# Interface mutations in a nanobody against an Hpt domain-containing protein

The target is an Hpt domain-containing protein from Pseudomonadota.

Target sequence: MSDNIEHLDLSALAELKEVMEEEFDILLETFLHDSAERVIQIKEAMKAQDAEALSRAAHSFKGSCTNIGVPILAKLCMEAEQKGKQNDLEGIEELVGSIEQSFTQVTQLLKEHLS

Starting nanobody, numbered sequentially along the chain: QVQLVESGGGLVQPGGSLRLSCAASGFTFDPDFNIIMGWFRQAPGQGLEAVAAIFWGGGGGYYADSVKGRFTISRDNSKNTLYLQMNSLRAEDTAVYYCAAIGFRISPGLTVKKYWGQGTLVTVSS

In silico complex, binder last:
């Protein structure tokens, strides 16, 4: 995949909407609520300096982001997962900040598709 | 074959509580699938309304505005069972409640599988 993709993969989302039909909105709402919890878990793992908890939370969040079509956030989660696996939390505060910013952007954009 | 079996419905007075269960079996999804499970309801003469949903591996859940603060969705992964705790029940909660599971994977190709239970009736009446 090219790094030129915006925060939402609109082609993937349109395809998912077509197949999900009436359940598409509930999928997105559930994604947003689940993702908010994942961001909390990532922040808590960072504050605790718990690399294993960070890797687990980031891995799960990466999977959700990839399957919904939010590639920038998925890439940031992949980076956080790798830092946790390597037990290397140098610069993690900046990376978690980027995850929060990307999640805020994704939330705004997805809610515009729900309304 | 995936099967979803709801239970726990019945007659209850307003202000009462019920707990619905949805036993899931026959999952053959590979580890790349995400699974969303949820509760939907249909009152007599009404369309289908989403009530609550959760990712199988996730921590947070979605709730319809009409049930927030009264209903709680939860899961027990060891039993493959989804629950809906319904408190402070009202007459307008009377409906057939359906459990649903939606498995999806975008890669290597978009695959979506939807499964529905047969429903369990909840009647809230004096």
């Amino acid at each position: 995949m090219s790094d030129n993709i915006e925060h939402l993969d609109l082609s993937a989302l349109a395809e998912l909407k077509e197949v999900m039909e009436e359940e598409f909105d509930i999928l997105l709402e559930t994604f947003l609520h689940d993702s908010a919890e994942r961001v909390i878990q990532i922040k808590e793992a960072m504050k605790a300096q718990d690399a294993e908890a960070l890797s687990r939370a980031a891995h799960s969040f990466k999977g959700s982001c990839t399957n919904i079509g939010v590639p920038i956030l998925a890439k940031l989660c992949m980076e956080a997962e790798q830092k946790g696996k390597q037990n290397d939390l140098e610069g993690i505060e900046e990376l978690v900040g980027s995850i929060e910013q990307s999640f805020t952007q994704v939330t705004q954009l997805l809610k515009e598709h729900l309304s | 074959q995936v099967q979803l079996v709801e239970s726990g419905g019945g007659l209850v007075q307003p202000g009462g509580s019920l707990r619905l269960s949805c036993a899931a079996s026959g999952f053959t999804f590979d580890p790349d699938f995400n699974i969303i499970m949820g509760w939907f309801r249909q009152a007599p003469g009404q369309g289908l309304e989403a009530v609550a949903a959760i990712f199988w591996g996730g921590g947070g859940g979605y709730y319809a505005d009409s049930v927030k603060g009264r209903f709680t969705i939860s899961r027990d992964n060891s039993k493959n069972t989804l629950y809906l705790q319904m408190n402070s029940l009202r007459a307008e909660d009377t409906a057939v409640y359906y459990c649903a599971a939606i498995g999806f994977r975008i890669s290597p190709g978009l695959t979506v599988k939807k499964y529905w239970g047969q429903g369990t009736l909840v009647t809230v009446s004096s």

All structures and binding outcomes described here are in silico predictions, and none has been measured.

## The CDR2 and CDR3 contacts

The predicted affinity of G60R+G61D+F104Y comes out behind that of the starting design, which is the first reference. In the reference, CDR2 residues Gly60 and Gly61 lie near target His33, and Phe104 of CDR3 rests against target Leu27 and Asn67. The mutant has no reliable pose, so contacts cannot explain the loss.

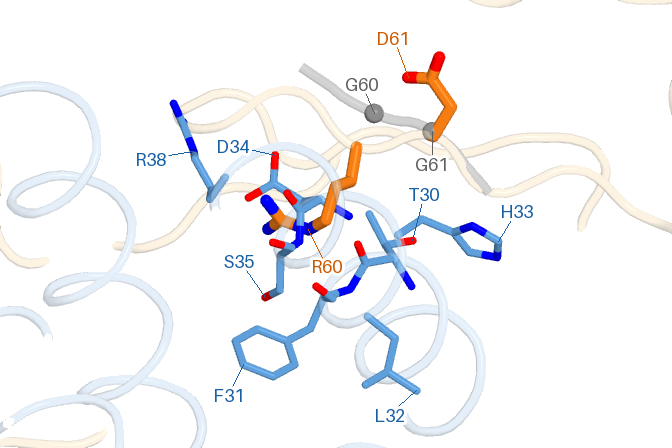
G60R+G61D laid onto the reference pose near target His33 and Asp34, with old side chains in gray, new ones in orange and target residues in blue. The close-ups each come from a single predicted structure, whose polar contacts are dashed; the text counts only contacts that most of the models share.

D32S+A53Y+L110Y leaves the nanobody a weaker predicted binder. Its Asp32 has no steady partner, whereas Ala53 meets target Ile26 and Leu110 covers target Glu15, Leu16 and Val19. The tyrosines may crowd these helical surfaces, but the mutant cannot be placed with confidence.

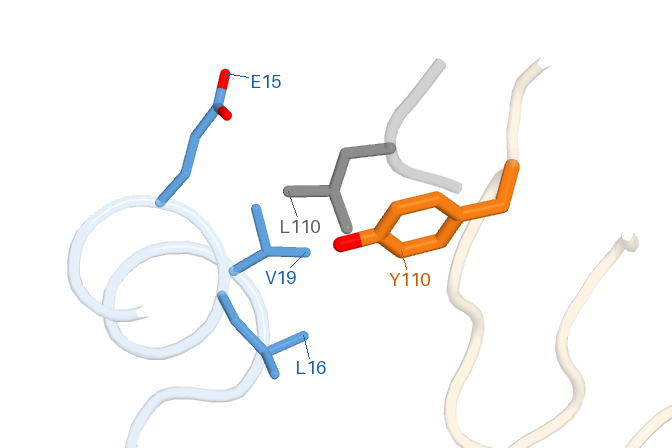
L110Y laid onto the reference pose beside target Glu15, Leu16 and Val19.

The F55D+G60Y+I106L mutant looks like a step backward in predicted binding, and its pose is uncertain. In the reference, Phe55 spans target Leu27, Thr30, Phe31 and Asp34, while Ile106 meets target Ile68. A carboxylate would plausibly be ill suited to the site of Phe55, which is largely nonpolar with an acidic edge.

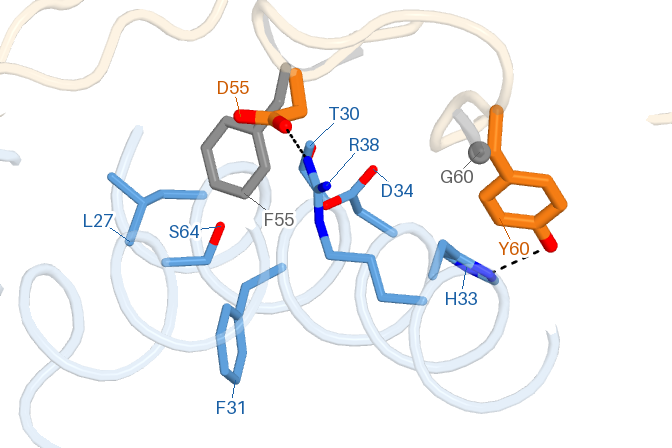
F55D+G60Y with target Leu27, Thr30, Phe31 and Asp34.

The computed affinity of G59V+G60F+F104W comes out ahead, and this mutant becomes the reference. Val59 keeps a backbone hydrogen bond to target Asp34, while Phe60 adds another and leans on target Glu37. Trp104 retains the partners of the phenylalanine, reaches target Leu16 and Met20, and hydrogen-bonds to the backbone of target Asn67. An indole offers both a broader nonpolar face and an NH donor, although its share of the gain is not isolated.

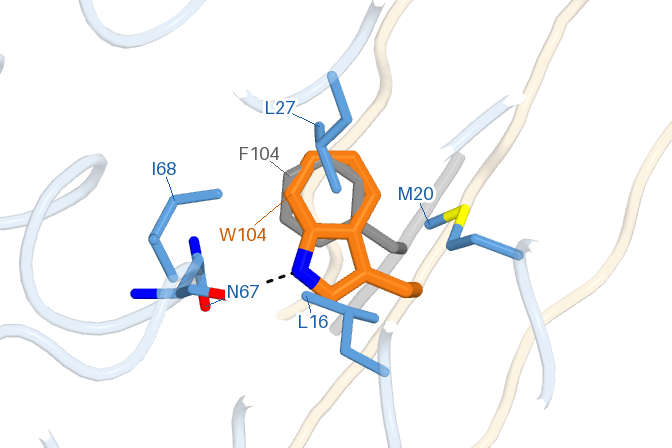
F104W among target Leu16, Met20, Leu27 and Asn67.

## Around target Leu27, Thr30 and Asn67

I36S+Y62N+W104N makes the nanobody a weaker binder in the model. Ile36 of CDR1 lies against target Leu27 and Thr30, but serine only grazes the leucine. Tyr62 covers target Ile26, Glu29, Thr30 and His33, whereas asparagine offers just a hydrogen bond to the threonine. Asn104 hardly reaches target Asn67, and the pose shifts. Small polar side chains apparently cannot replace the lost packing.

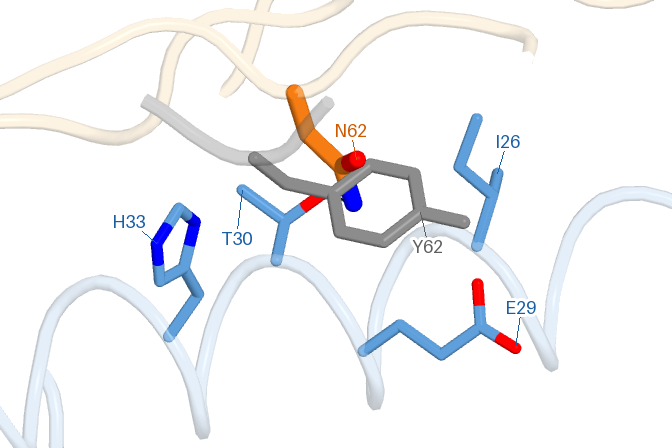
Y62N beside target Ile26, Glu29, Thr30 and His33.

The I36L+V59H mutant looks like an improvement in predicted binding and is carried forward. Leu36 meets the same target residues as isoleucine, Leu27 and Thr30. His59 loses the backbone hydrogen bond and only brushes target Asp34 and Gln41. The contacts do not explain the gain, though the different branching of leucine may fit better.

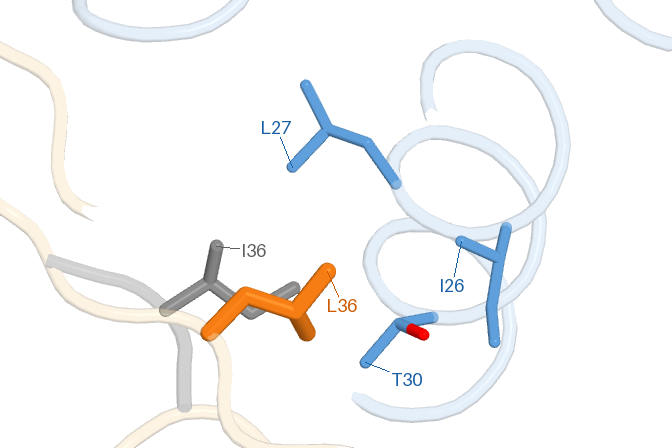
I36L against target Ile26, Leu27 and Thr30.

The modelled affinity of W104Y+K113D falls far behind the reference. Tyr104 touches target Leu27 and Asn67, but loses target Leu16 and Met20 and the hydrogen bond to the Asn67 backbone. Binder Asn34 also loses its bond to target Asn67, and Lys114 its salt bridge to target Glu21. Position 113 has no steady contact in either form, which points toward the loss of the indole without excluding an effect of charge reversal.

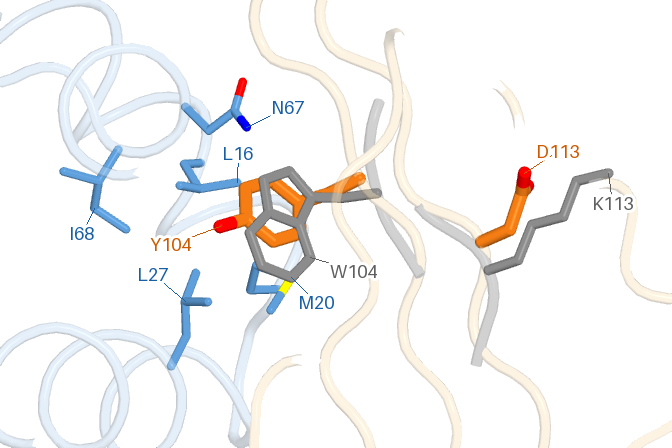
W104Y+K113D with target Leu16, Met20, Leu27 and Asn67.

N34L+G58E+Y62K leaves a far weaker predicted binder, with no dependable pose. Leucine cannot reproduce the side-chain hydrogen bonding of Asn34, which engages target Asn67. Glu58 introduces negative charge near target Asp34, and Lys62 removes a ring that lies along the target helix. Any of these could contribute.

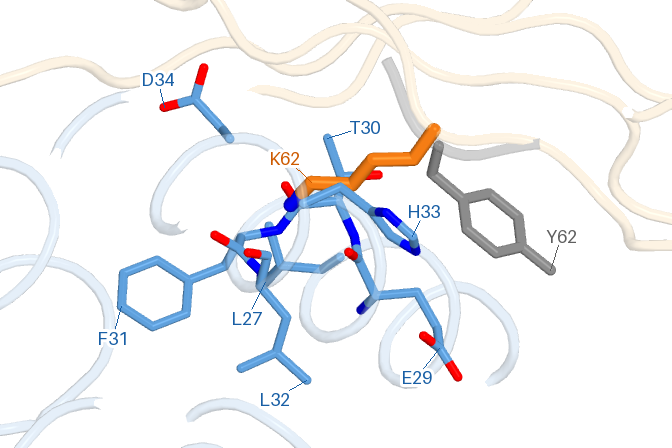
Y62K laid onto the reference pose near target Glu29, Thr30 and His33.

The N34L+G57F+L110R mutant looks like a large step backward in computed binding. Leu34 forfeits the hydrogen bond to target Asn67, and Phe57, like glycine, only skims target Arg38. Arg110 exchanges close packing against target Glu15, Leu16 and Val19 for glancing contacts. It forms no salt bridge with that glutamate, suggesting that the patch is better served by a nonpolar residue.

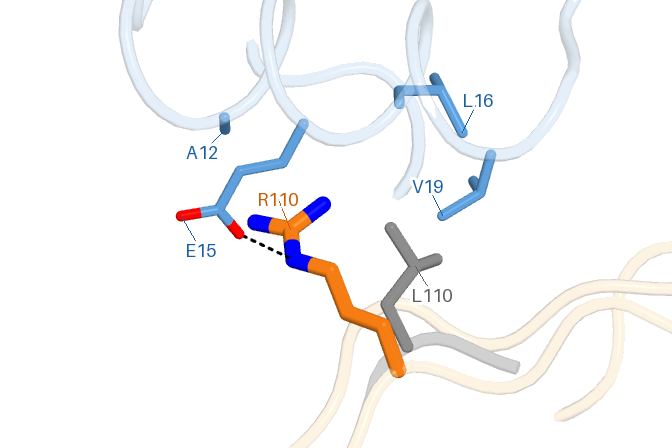
L110R near target Ala12, Glu15, Leu16 and Val19.

## CDR2 and the helix bearing target Asp34

Set against the reference, the predicted affinity of F55N+G58S comes out far behind. Gly58 is only marginally in contact with target Asp34, whereas Phe55 lies across target Leu27, Thr30, Phe31 and Asp34. Losing the ring is the likelier cause, but no trustworthy pose is available to confirm it.

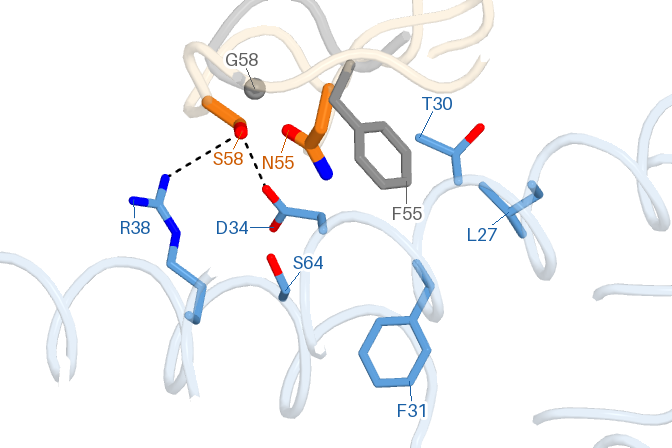
F55N+G58S with target Leu27, Phe31, Asp34 and Arg38.

N34D+H59V+F60G yields a stronger predicted binder, which becomes the reference. Binder Asp34 preserves the hydrogen bond and packing with target Asn67. Val59 and Gly60 both bond through their backbones to target Asp34, and the valine settles against target Glu37, Arg38 and Gln41. Removing Phe60, previously against that glutamate, may let the loop seat more closely. The gain comes despite the loss of the salt bridge from Lys114 to target Glu21.

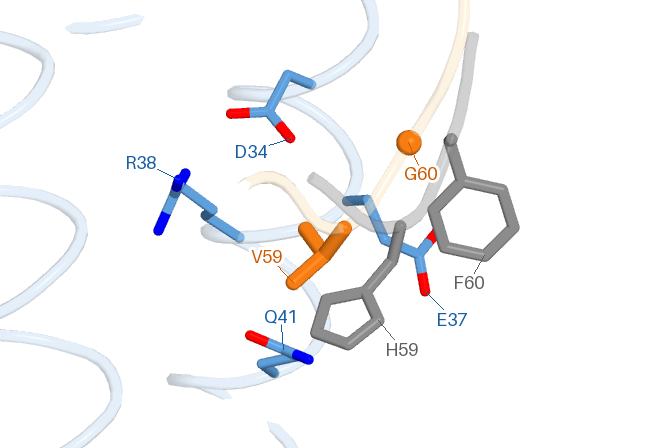
H59V+F60G along target Asp34, Glu37, Arg38 and Gln41.

The V59Y+Y62V mutant appears to be a setback for modelled binding. Tyr59 keeps the contacts of valine, but neighboring Gly60 loses its bond to target Asp34, and the shorter Val62 no longer reaches target Glu29. A new backbone hydrogen bond from Ile106 to target Asn67 apparently does not compensate.

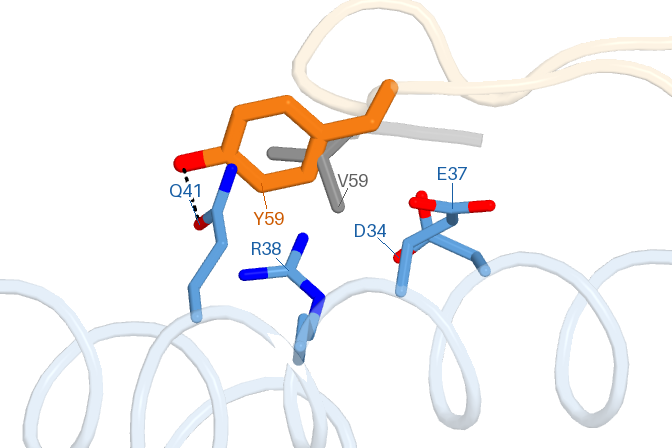
V59Y beside target Asp34, Glu37, Arg38 and Gln41.

## The surfaces beneath binder positions 55 and 62

The expected affinity of A53G+F55Y+Y62F trails the reference by a wide margin. Gly53 gives up target Ile26, Tyr55 loses target Leu27, and Phe62 loses target Glu29 and His33. Binder Trp116 gains contact with target Glu23, but packing thins across CDR2, and no single mutation can be blamed.

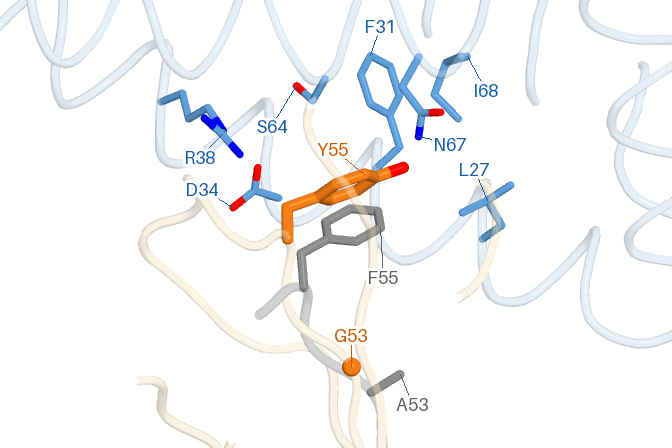
F55Y+A53G with target Leu27, Phe31, Asp34 and Ser64.

F55W+G57P leaves the nanobody a much weaker binder in the prediction. Trp55 keeps the partners of phenylalanine and adds target Ser64 and Ile68, while Pro57 remains at the fringe of target Arg38. However, the pose shifts: Ala53 leaves target Ile26, binder Asp34 loses packing with target Asn67, and Val59 loses its backbone bond. The larger ring or the rigid proline may displace the loop, so added local contacts need not help overall.

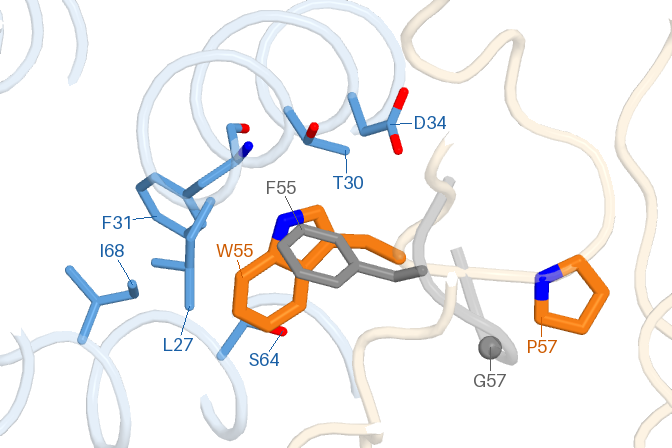
F55W+G57P with target Leu27, Phe31, Ser64 and Ile68.

The F55L+G60Y+I106L mutant looks like a major step backward in predicted affinity. Of the partners of Phe55, leucine retains only target Thr30, and Ala53 separates from target Ile26. Tyr60 keeps its backbone bond and adds target Glu37, while Leu106 still meets target Asn67. The contacts therefore point mainly toward position 55.

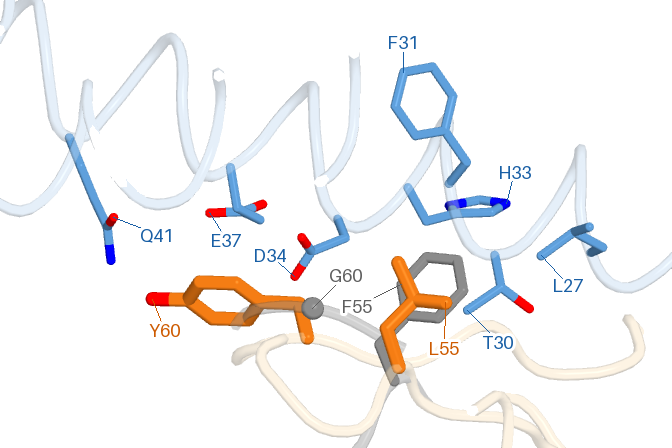
F55L+G60Y with target Thr30, Phe31, Asp34 and Glu37.

The computed affinity of I54V+Y62F comes out about even, and the reference is retained. Either residue at position 54 only grazes target Thr30. Phe62 holds target Ile26, Glu29 and Thr30 while losing His33. The tyrosine hydroxyl thus seems dispensable, which suggests that the large loss with A53G+F55Y+Y62F owes more to positions 53 and 55.

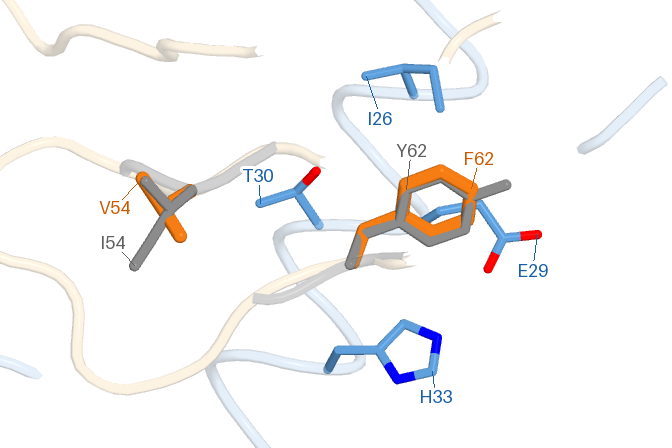
Y62F+I54V beside target Ile26, Glu29, Thr30 and His33.

F55L+W56Y+I106L gives a weaker predicted binder. Leu55 keeps only target Asp34, position 56 has no steady contact before or after, and Leu106 adds target Ala12. Ala53 again loses target Ile26, and Val59 loses target Arg38, consistent with Phe55 helping to seat its neighbors.

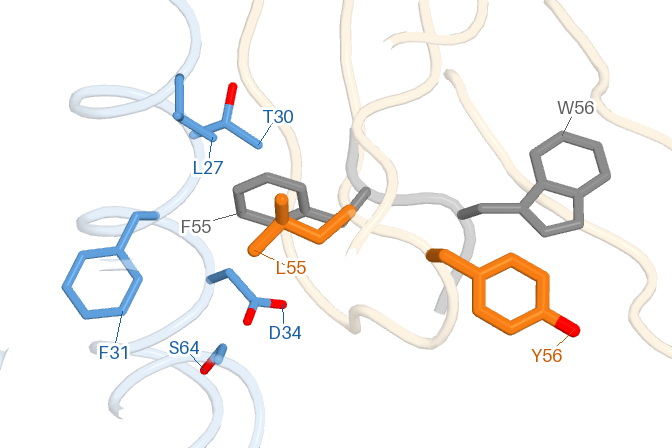
F55L+W56Y with target Leu27, Thr30, Phe31 and Asp34.

The D34S+F55L+L110F mutant looks like a step backward in modelled binding. Ser34 preserves the hydrogen bond to target Asn67, and Phe110 covers the same patch as leucine, although Val112 loses target Met20. Leu55 once more retains only target Asp34, and Ala53 leaves target Ile26. This recurring pattern implicates F55L, though it is never tested alone.

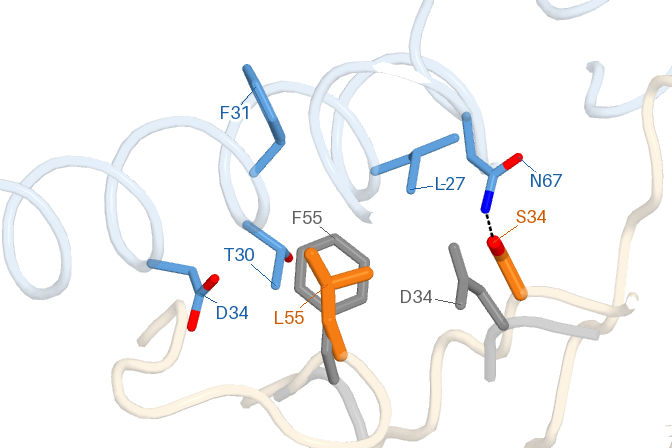
F55L+D34S with target Leu27, Phe31, Asp34 and Asn67.

## The interface as a whole

The best design is the reference established by N34D+H59V+F60G. It differs from the start by N34D+I36L+G59V+F104W, is predicted to bind far better, and has a confidently modelled interface.

Final sequence: QVQLVESGGGLVQPGGSLRLSCAASGFTFDPDFDILMGWFRQAPGQGLEAVAAIFWGGVGGYYADSVKGRFTISRDNSKNTLYLQMNSLRAEDTAVYYCAAIGWRISPGLTVKKYWGQGTLVTVSS

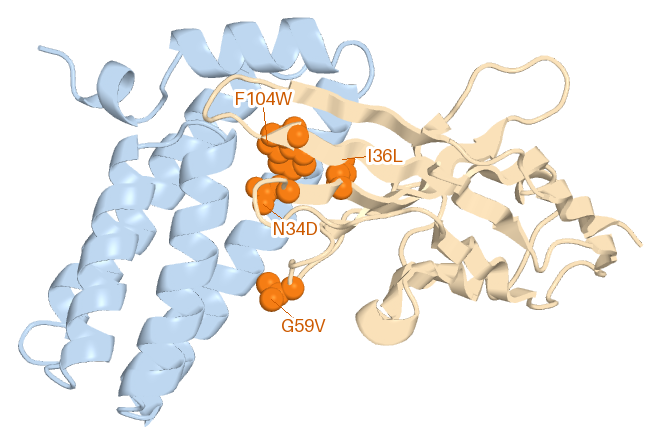
The final complex, with the target in pale blue, the binder in pale orange and the side chains that differ from the start as orange spheres.

The predictions favor a nonpolar core over target Met20, Ile26, Leu27, Thr30 and Phe31, although every preference is inferred from combined mutations. On the binder, this means phenylalanine at 55, tryptophan at 104, leucine at 36, alanine at 53, and tyrosine or phenylalanine at 62. Nonpolar Leu110 and Val112 extend the cover toward target Val19.

Around this core, they favor a small hydrogen-bonding residue at binder position 34, facing target Asn67, and Val59 with Gly60, whose backbones engage target Asp34. Binder Ala50 against target Ile26, Ile102 against target Met20, and the salt bridge from Lys114 to target Glu23 also belong to the interface, but are never varied. The predictions disfavor mutants that replace Phe55, even with another aromatic residue, put a smaller residue in place of Trp104, remove the ring at 62, or bring polar or charged side chains into the nonpolar contacts at 36 and 110.